# Mutating a helical minibinder against ALG13

A leucine, its oily side chain next door to a charged glutamate, marked the binding site on our target, the UDP-N-acetylglucosamine transferase subunit ALG13 from Gamasina. A 72-residue minibinder met this surface with two helices.

Target sequence: MAKAGLRTVFVTVGTTQFDDLVTEVTKLETVQLLSGCGYSKIVVQFGSGTIPKIKHRAVSFFDFKSSLENDMRAADLIISHAGAGSILEAVRHRKSKLIVVVNEKLLDNHQLELARAMDSNGYAACTTVEKLAETIQRVQDEVFVPFPEQDKSKFPEVLNNILGWR

Starting binder: SSKAAAFDFLMDLDREFRRRVYRAYMRAARRRRRGDGEYNEEEYEREEEEVRRLRRRIDRIITQLFLMFLNQ

Here is the predicted structure of the unmutated complex.
Amino acid sequence: MAKAGLRTVFVTVGTTQFDDLVTEVTKLETVQLLSGCGYSKIVVQFGSGTIPKIKHRAVSFFDFKSSLENDMRAADLIISHAGAGSILEAVRHRKSKLIVVVNEKLLDNHQLELARAMDSNGYAACTTVEKLAETIQRVQDEVFVPFPEQDKSKFPEVLNNILGWR
Amino acid sequence: SSKAAAFDFLMDLDREFRRRVYRAYMRAARRRRRGDGEYNEEEYEREEEEVRRLRRRIDRIITQLFLMFLNQ
Repeated sequence: MAKAGLRTVFVTVGTTQFDDLVTEVTKLETVQLLSGCGYSKIVVQFGSGTIPKIKHRAVSFFDFKSSLENDMRAADLIISHAGAGSILEAVRHRKSKLIVVVNEKLLDNHQLELARAMDSNGYAACTTVEKLAETIQRVQDEVFVPFPEQDKSKFPEVLNNILGWR
Repeated sequence: SSKAAAFDFLMDLDREFRRRVYRAYMRAARRRRRGDGEYNEEEYEREEEEVRRLRRRIDRIITQLFLMFLNQ
């Protein structure tokens, strides 16, 4: 059982690097903003990027784990890069708010399109590094649409038809 | 019937990719920390590039399927 009153932010860049995001979330101003929103713990997975230099008792870091499942399950706010695998894993944790941050320097047509689709459907807030602080404040009062639970007969059937699996 | 298998396949594909990247980076980190003789920068760069290419291909596939789900 998690400690009562602990609210956690998990920041992930998946299997890549997104140092602009890592730098932004580890700025003292951003850490203070998150603390003011009621988050007492900030866990930053920085991937293949540069180790953040900030020293703050609420902030911890790691490069990689074999699984991010426990970190995502513990989080009340997930701030994720726009990789499809990271979004897919994060959205299954229906108790967490989800912010998806698009990397404008490495824009892939697919990642931007997916991030925008998640936002337009109400499953996540899509933003950029420059607008992240504003987005953090806004999502505190937002009501997200729960991502639909996987129906064993519906979602796999669609994928099987598309992929030709029978 | 394999109706449930498609979603499990996507999750397994993503998990296998993550494990592969994790192993590649941990190998490089262990070599540097332990001083296992001569570090080969060219070999490391080739491995990293291959992992990035695989990551992009898998990301594209998952993105397309995810978007199809959202557009239903």

All structures were modeled, and every effect on binding is an estimate that no experiment has checked. A script chose mutations in the binder, and each mutant was compared with the parent, the best design up to that point.

1. Leucine in place of Met11, with valine in place of Phe69, was predicted to improve binding. Leu11 kept methionine's contacts with target Leu88 and Arg92 and added Glu89, while position 69 had no steady partner either way. That hinted at leucine as the cause, without isolating it. This mutant became the parent.

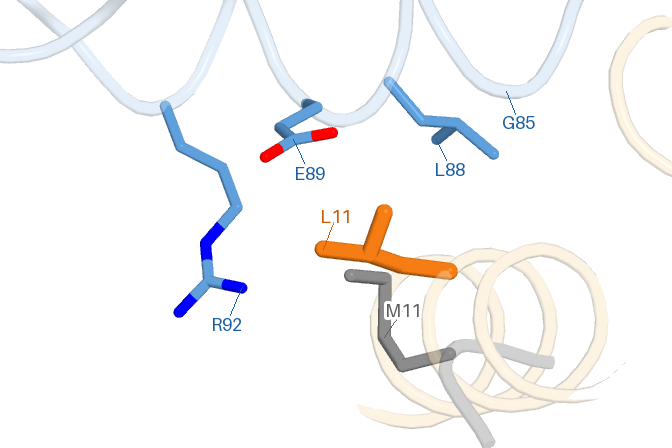
Leucine (orange) in place of Met11 (gray), with target Leu88, Glu89 and Arg92 (blue). Only one of the repeated predictions is pictured each time, with dashes for its possible hydrogen bonds; the discussion ignores those that don't recur across predictions.

2. Phenylalanine in place of Tyr22 left predicted affinity about the same, so the parent stayed. Both rings lay against target Phe64, Lys65 and Ser66, suggesting that the hydroxyl added little.

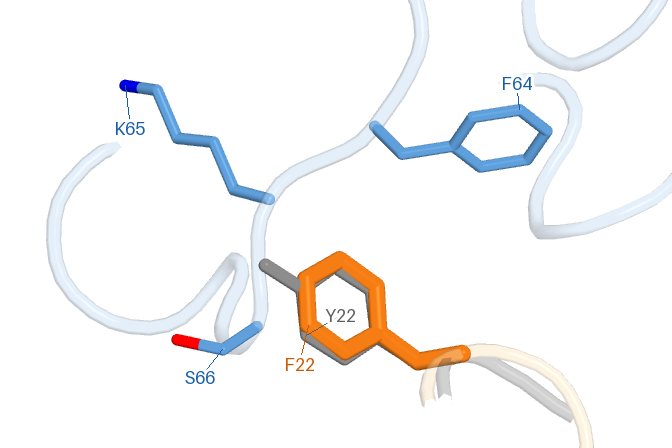
Phenylalanine in place of Tyr22, beside target Phe64, Lys65 and Ser66.

3. Isoleucine in place of both Ala4 and Leu67 was predicted to be harmful. Ile4 spread from target Glu149 to Pro148, Gln150 and Asp151, while Ile67 added target His110 to Glu113 and Leu114. These broader contacts did not explain the loss.

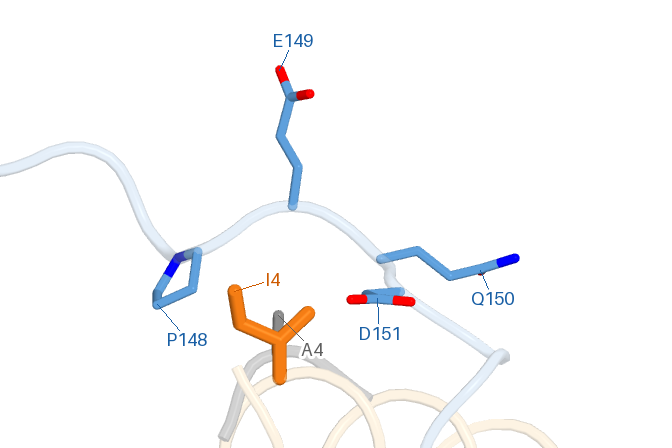
Isoleucine in place of Ala4, along target Pro148 through Asp151.

4. With leucine in place of Phe7 and phenylalanine in place of both Asp14 and Tyr22, predicted affinity increased. Positions 7 and 22 kept their partners, while Phe14 covered target Ser86 as well as Gly85. Removing a negative charge near target Glu89 may have helped, though that mutation was never tried alone. All three were carried forward.

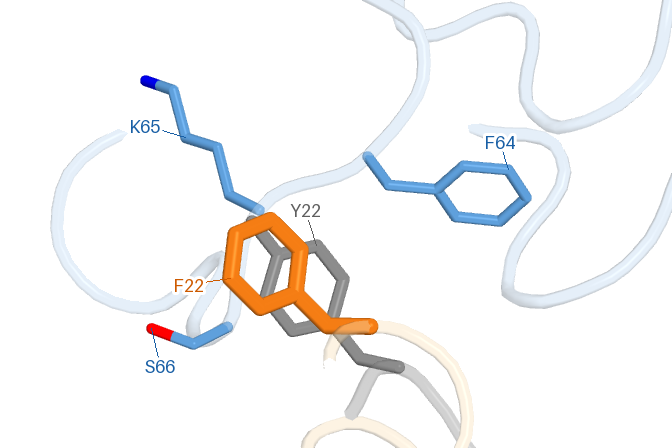
Phenylalanine in place of Tyr22, facing target Phe64, Lys65 and Ser66.

5. Phenylalanine in place of Leu67 was predicted to impair binding severely. The ring retained target Glu113 and Leu114 and reached Ala117, but binder Leu70 lost Ala117, and binder Thr63 lost target His110. The bulkier side chain may have crowded its neighbors on the second helix.

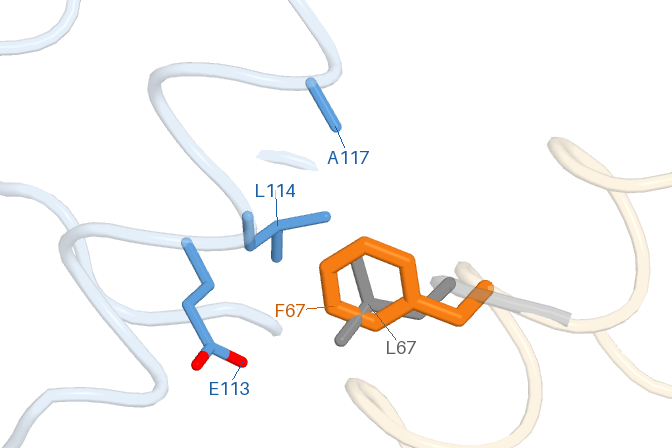
Phenylalanine in place of Leu67, near target Glu113, Leu114 and Ala117.

6. Tyrosine in place of Phe22, with methionine in place of Asp59, sharply decreased predicted affinity. Position 22 kept its contacts, but methionine only grazed target Ala84 and Gly85, losing aspartate's hydrogen bond to the Ala84 backbone. Since the two rings had been interchangeable earlier, that loss was the likelier cause.

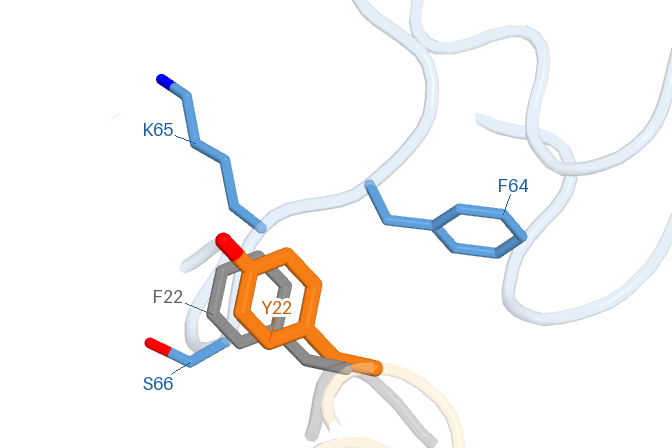
Tyrosine in place of Phe22, beside target Phe64, Lys65 and Ser66.

7. Glutamate in place of Ser2, threonine in place of Ile62 and valine in place of Leu67 were together predicted to be very harmful. Position 2 stayed free and the others kept their partners. However, binder Arg55 and Asp59 lost hydrogen bonds to target Thr15 and Ala84, respectively, perhaps because smaller side chains let the helix shift.

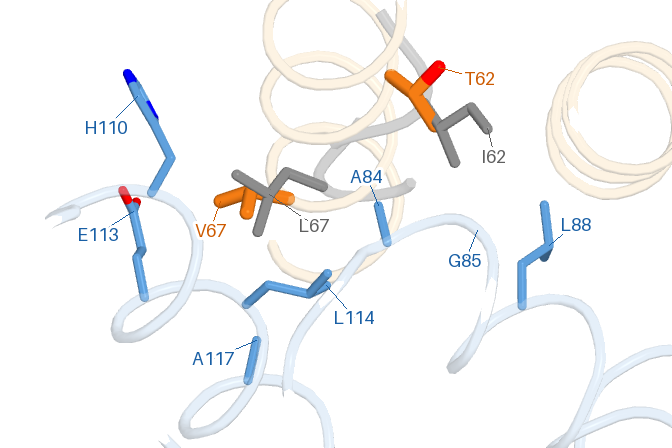
Threonine in place of Ile62 and valine in place of Leu67, with target Ala84, Glu113 and Leu114.

8. With arginine in place of Ala5, threonine in place of Leu7 and tyrosine in place of Arg15, predicted affinity decreased steeply. Position 5 left target Phe155, and position 7 traded target Leu88 and Phe147 for Phe155. Uncharged Tyr15 could not keep arginine's salt bridges to target Glu69 and Glu89. Any of these losses could have mattered.

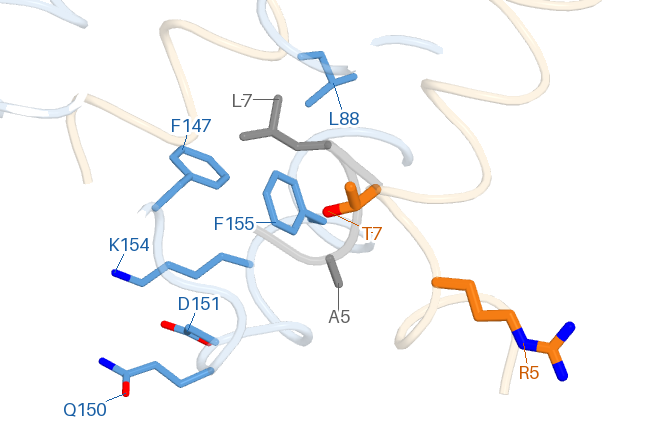
Arginine in place of Ala5 and threonine in place of Leu7, with target Leu88, Phe147 and Phe155.

9. Alanine in place of Ser2, lysine in place of Leu7 and isoleucine in place of Leu70 were predicted to impair binding greatly. Position 2 remained free, and Ile70 exchanged target Met118 for Phe147. Lys7 lost target Leu88 and Phe147, plausibly because a charge suited that greasy patch poorly.

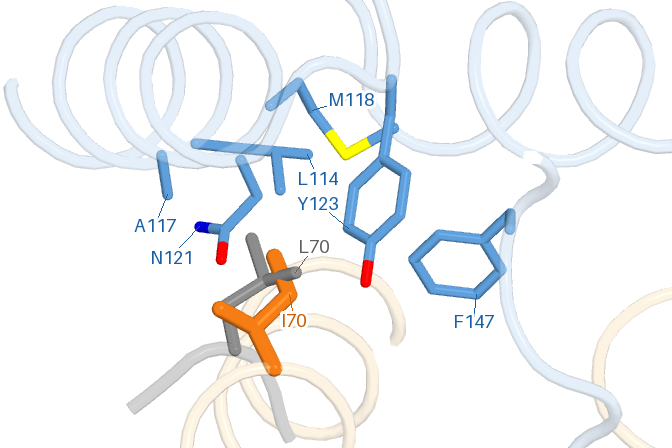
Isoleucine in place of Leu70, among target Ala117, Met118, Tyr123 and Phe147.

10. Serine in place of Ala4, with leucine in place of both Arg18 and Phe66, brought a large decrease in predicted affinity. Leu18 gave up the salt bridge to target Glu89, and Leu66 no longer reached target Ile87, Met118 or Phe147. New hydrogen bonds from Ser4 to the target backbone apparently could not compensate.

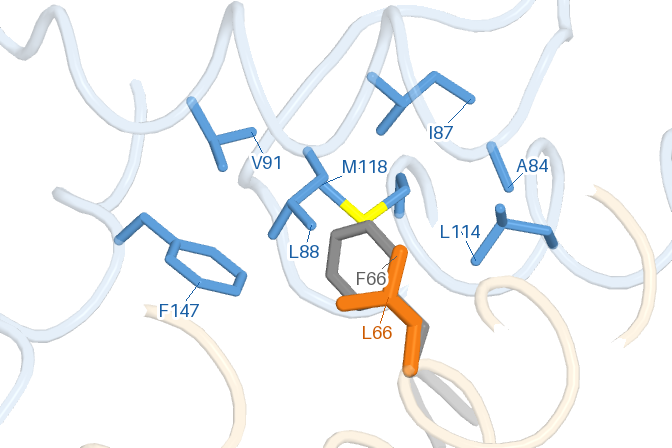
Leucine in place of Phe66, among target Ile87, Leu88, Leu114, Met118 and Phe147.

11. Valine in place of Leu10 and glutamate in place of Leu11 were predicted to be highly harmful. Position 10 moved from target Leu159 to Leu88. Glu11 gained a salt bridge to target Arg92 but lost contact with Glu89. Setting a charge against target Leu88, near another acid, may have cost more than the bridge returned.

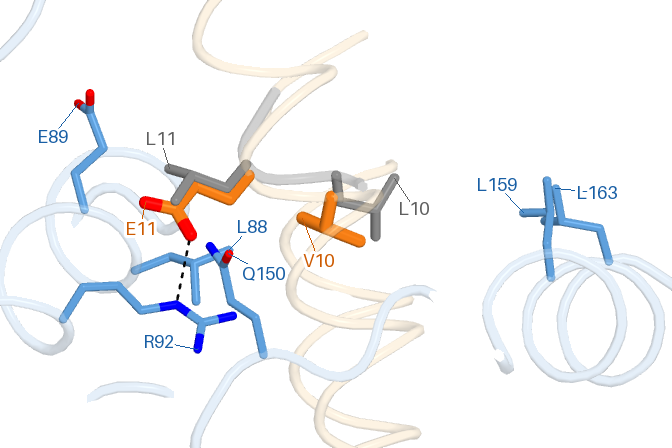
Valine in place of Leu10 and glutamate in place of Leu11, with target Leu88, Glu89 and Arg92.

12. Glutamine in place of Arg55 was predicted to impair binding. It still touched target Thr16 and bonded to the backbone of Thr15, but lost the hydrogen bond to the Thr15 side chain. Arginine's reach and multiple donors probably let it hold both.

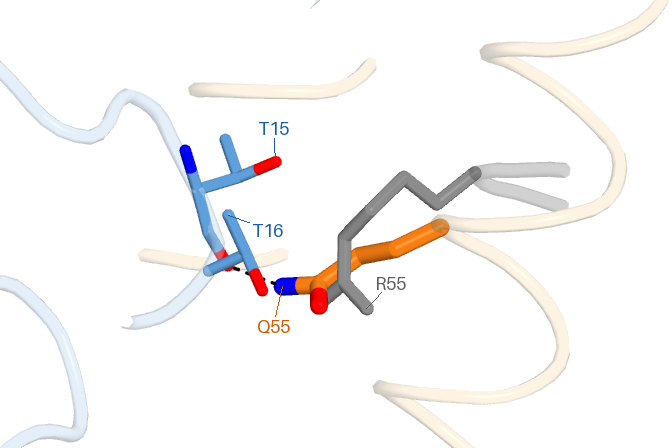
Glutamine in place of Arg55, beside target Thr15 and Thr16.

13. With valine in place of Arg55 and phenylalanine in place of Leu65, predicted affinity decreased. Valine, whose side chain cannot form hydrogen bonds, merely brushed target Thr15. Position 65 had no steady partner before or after, pointing to arginine's lost bonds as the likelier cause.

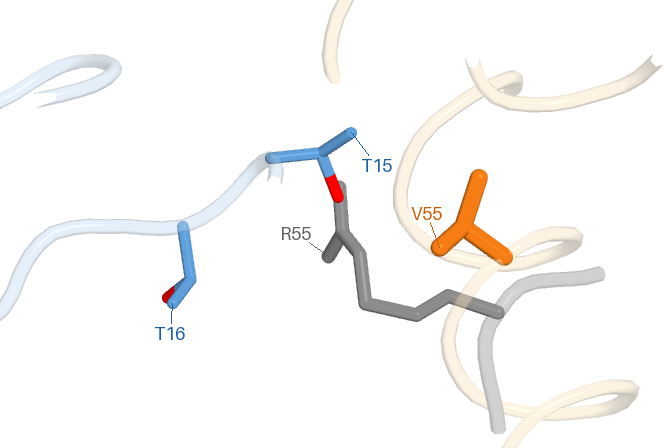
Valine in place of Arg55, beside target Thr15 and Thr16.

14. Leucine in place of Ala4 was predicted to be helpful. Alanine had hardly reached target Gln150, whereas leucine rested on Phe147 and Pro148, probably extending the hydrophobic interface. Although binder Leu11 lost contact with target Arg92, this mutant became the parent.

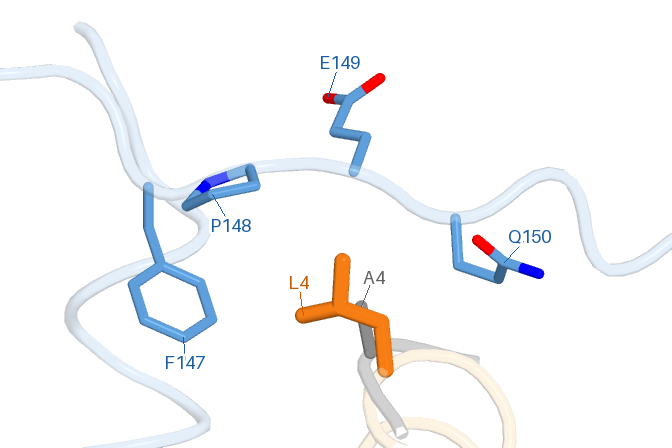
Leucine in place of Ala4, along target Phe147 through Gln150.

15. Phenylalanine in place of Val69 was predicted to be harmless, but no better, and was not kept. Valine had skimmed target Phe147, while the ring settled onto it and Pro148. Binder Leu7 lost Phe147, however, so one contact may simply have replaced another.

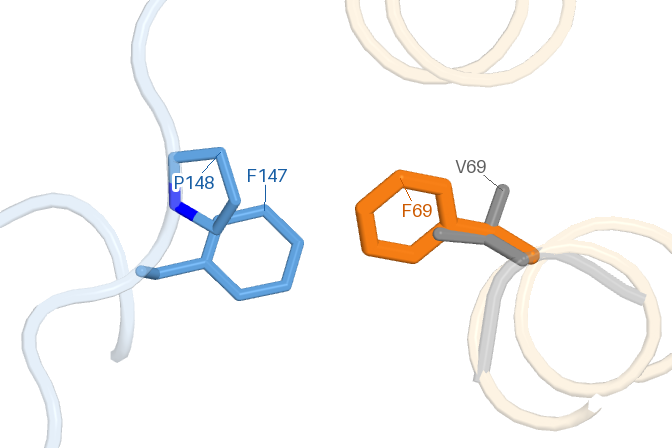
Phenylalanine in place of Val69, near target Phe147 and Pro148.

16. Proline in place of Tyr25 and glutamine in place of Leu67 greatly decreased predicted affinity. Proline, a frequent helix breaker, lost tyrosine's hydrogen bond to target Asp63 and its contact with Phe64. Polar Gln67 only grazed target Glu113 and Leu114, where leucine had sat closely. Either mutation could have been responsible.

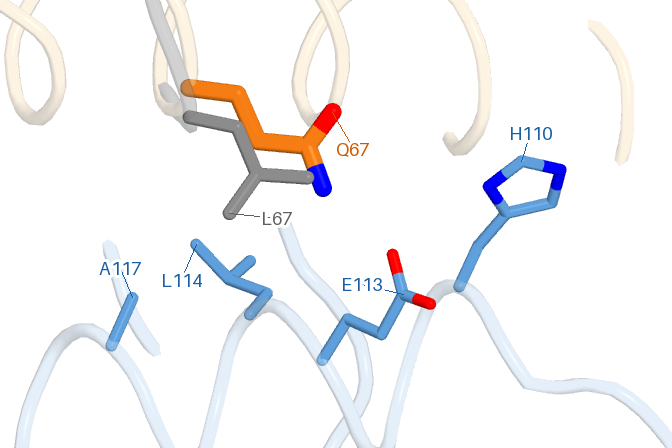
Glutamine in place of Leu67, near target His110, Glu113 and Leu114.

17. Phenylalanine in place of both Leu67 and Val69 was predicted to impair binding. Phe69 again met target Phe147 and Pro148, and Phe67 kept target Glu113 and Leu114, but binder Leu70 lost target Met118. The earlier single mutants pointed to Phe67 as the problem.

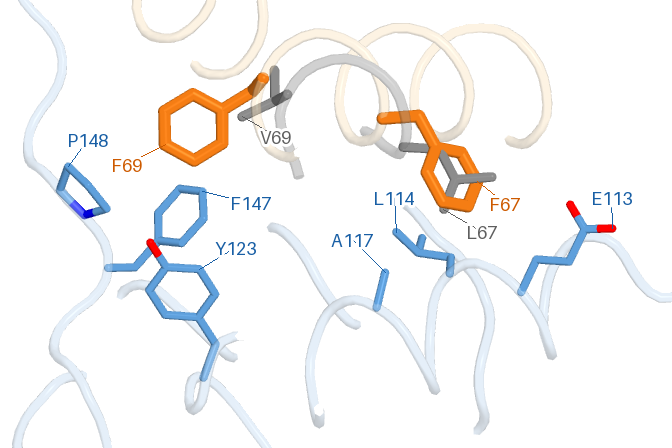
Phenylalanine in place of Leu67 and Val69, with target Glu113, Leu114, Phe147 and Pro148.

18. Leucine in place of Arg15, glutamate in place of Asp59 and phenylalanine in place of Leu67 were predicted to be severely harmful. Glu59 added a hydrogen bond to the backbone of target Gly85, but Leu15 forfeited the salt bridges to target Glu69 and Glu89. Phe67 kept its partners, though its history suggested it shared the blame.

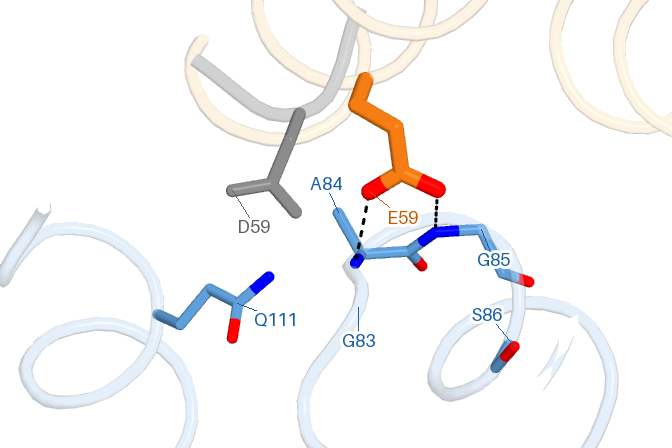
Glutamate in place of Asp59, beside target Gly83, Ala84 and Gly85.

19. With glutamine in place of Val21 and arginine in place of both Tyr25 and Asn71, predicted affinity was essentially unchanged, and the parent stayed. Arg25 and Arg71 formed salt bridges to target Asp63 and Glu113, respectively. Looser packing around target Thr15, including at position 21, may have offset those gains.

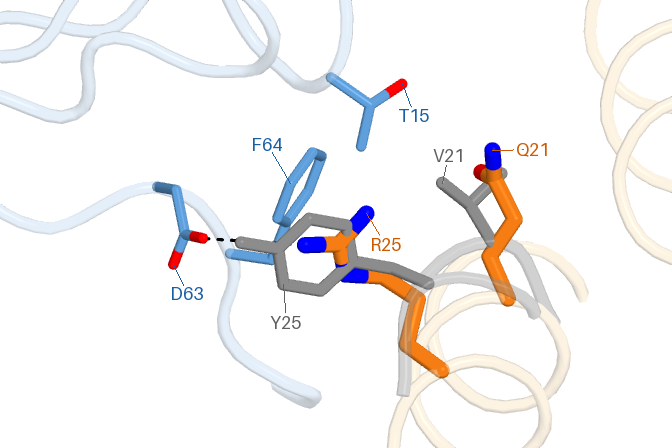
Glutamine in place of Val21 and arginine in place of Tyr25, with target Thr15, Asp63 and Phe64.

The best design was mutant 14, which differed from the start at Leu4, Leu7, Leu11, Phe14, Phe22 and Val69. It was predicted to bind far better than the starting binder, and its interface was modeled with confidence.

Final binder: SSKLAALDFLLDLFREFRRRVFRAYMRAARRRRRGDGEYNEEEYEREEEEVRRLRRRIDRIITQLFLMVLNQ

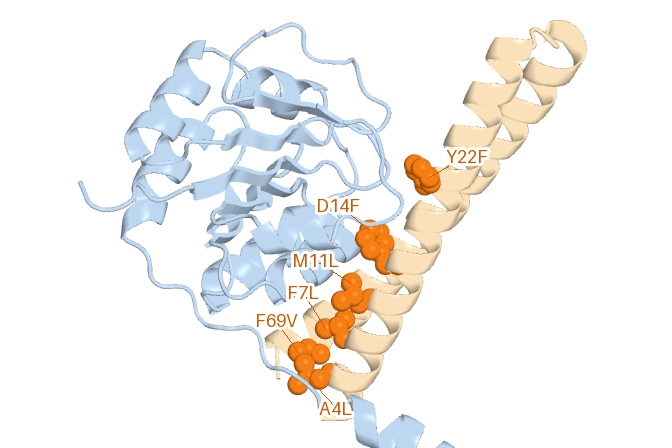
The final complex, with the target pale blue, the binder pale orange and mutated side chains as orange spheres.

The predictions favored a binder with hydrophobic side chains around target Leu88 and Phe147: leucines at binder positions 4, 7 and 11, and phenylalanine at 66. Nearby, binder Phe14 covered target Gly85, while binder Leu67 and Leu70 lined the target helix bearing Leu114 and Met118. Either phenylalanine or tyrosine served at binder position 22.

They also favored specific polar partners: binder Arg15 and Arg18 facing the target's acidic patch at Glu69 and Glu89, binder Arg55 bonding to target Thr15, and binder Asp59 bonding to the backbone of target Ala84. Single mutants supported the choices at positions 4, 22, 55 and 67, while the others rested on combined mutations. The models argued against polar side chains at 7 and 11, a smaller residue at 66, any tested replacement for Leu67, and removing those arginines, even when new contacts appeared elsewhere.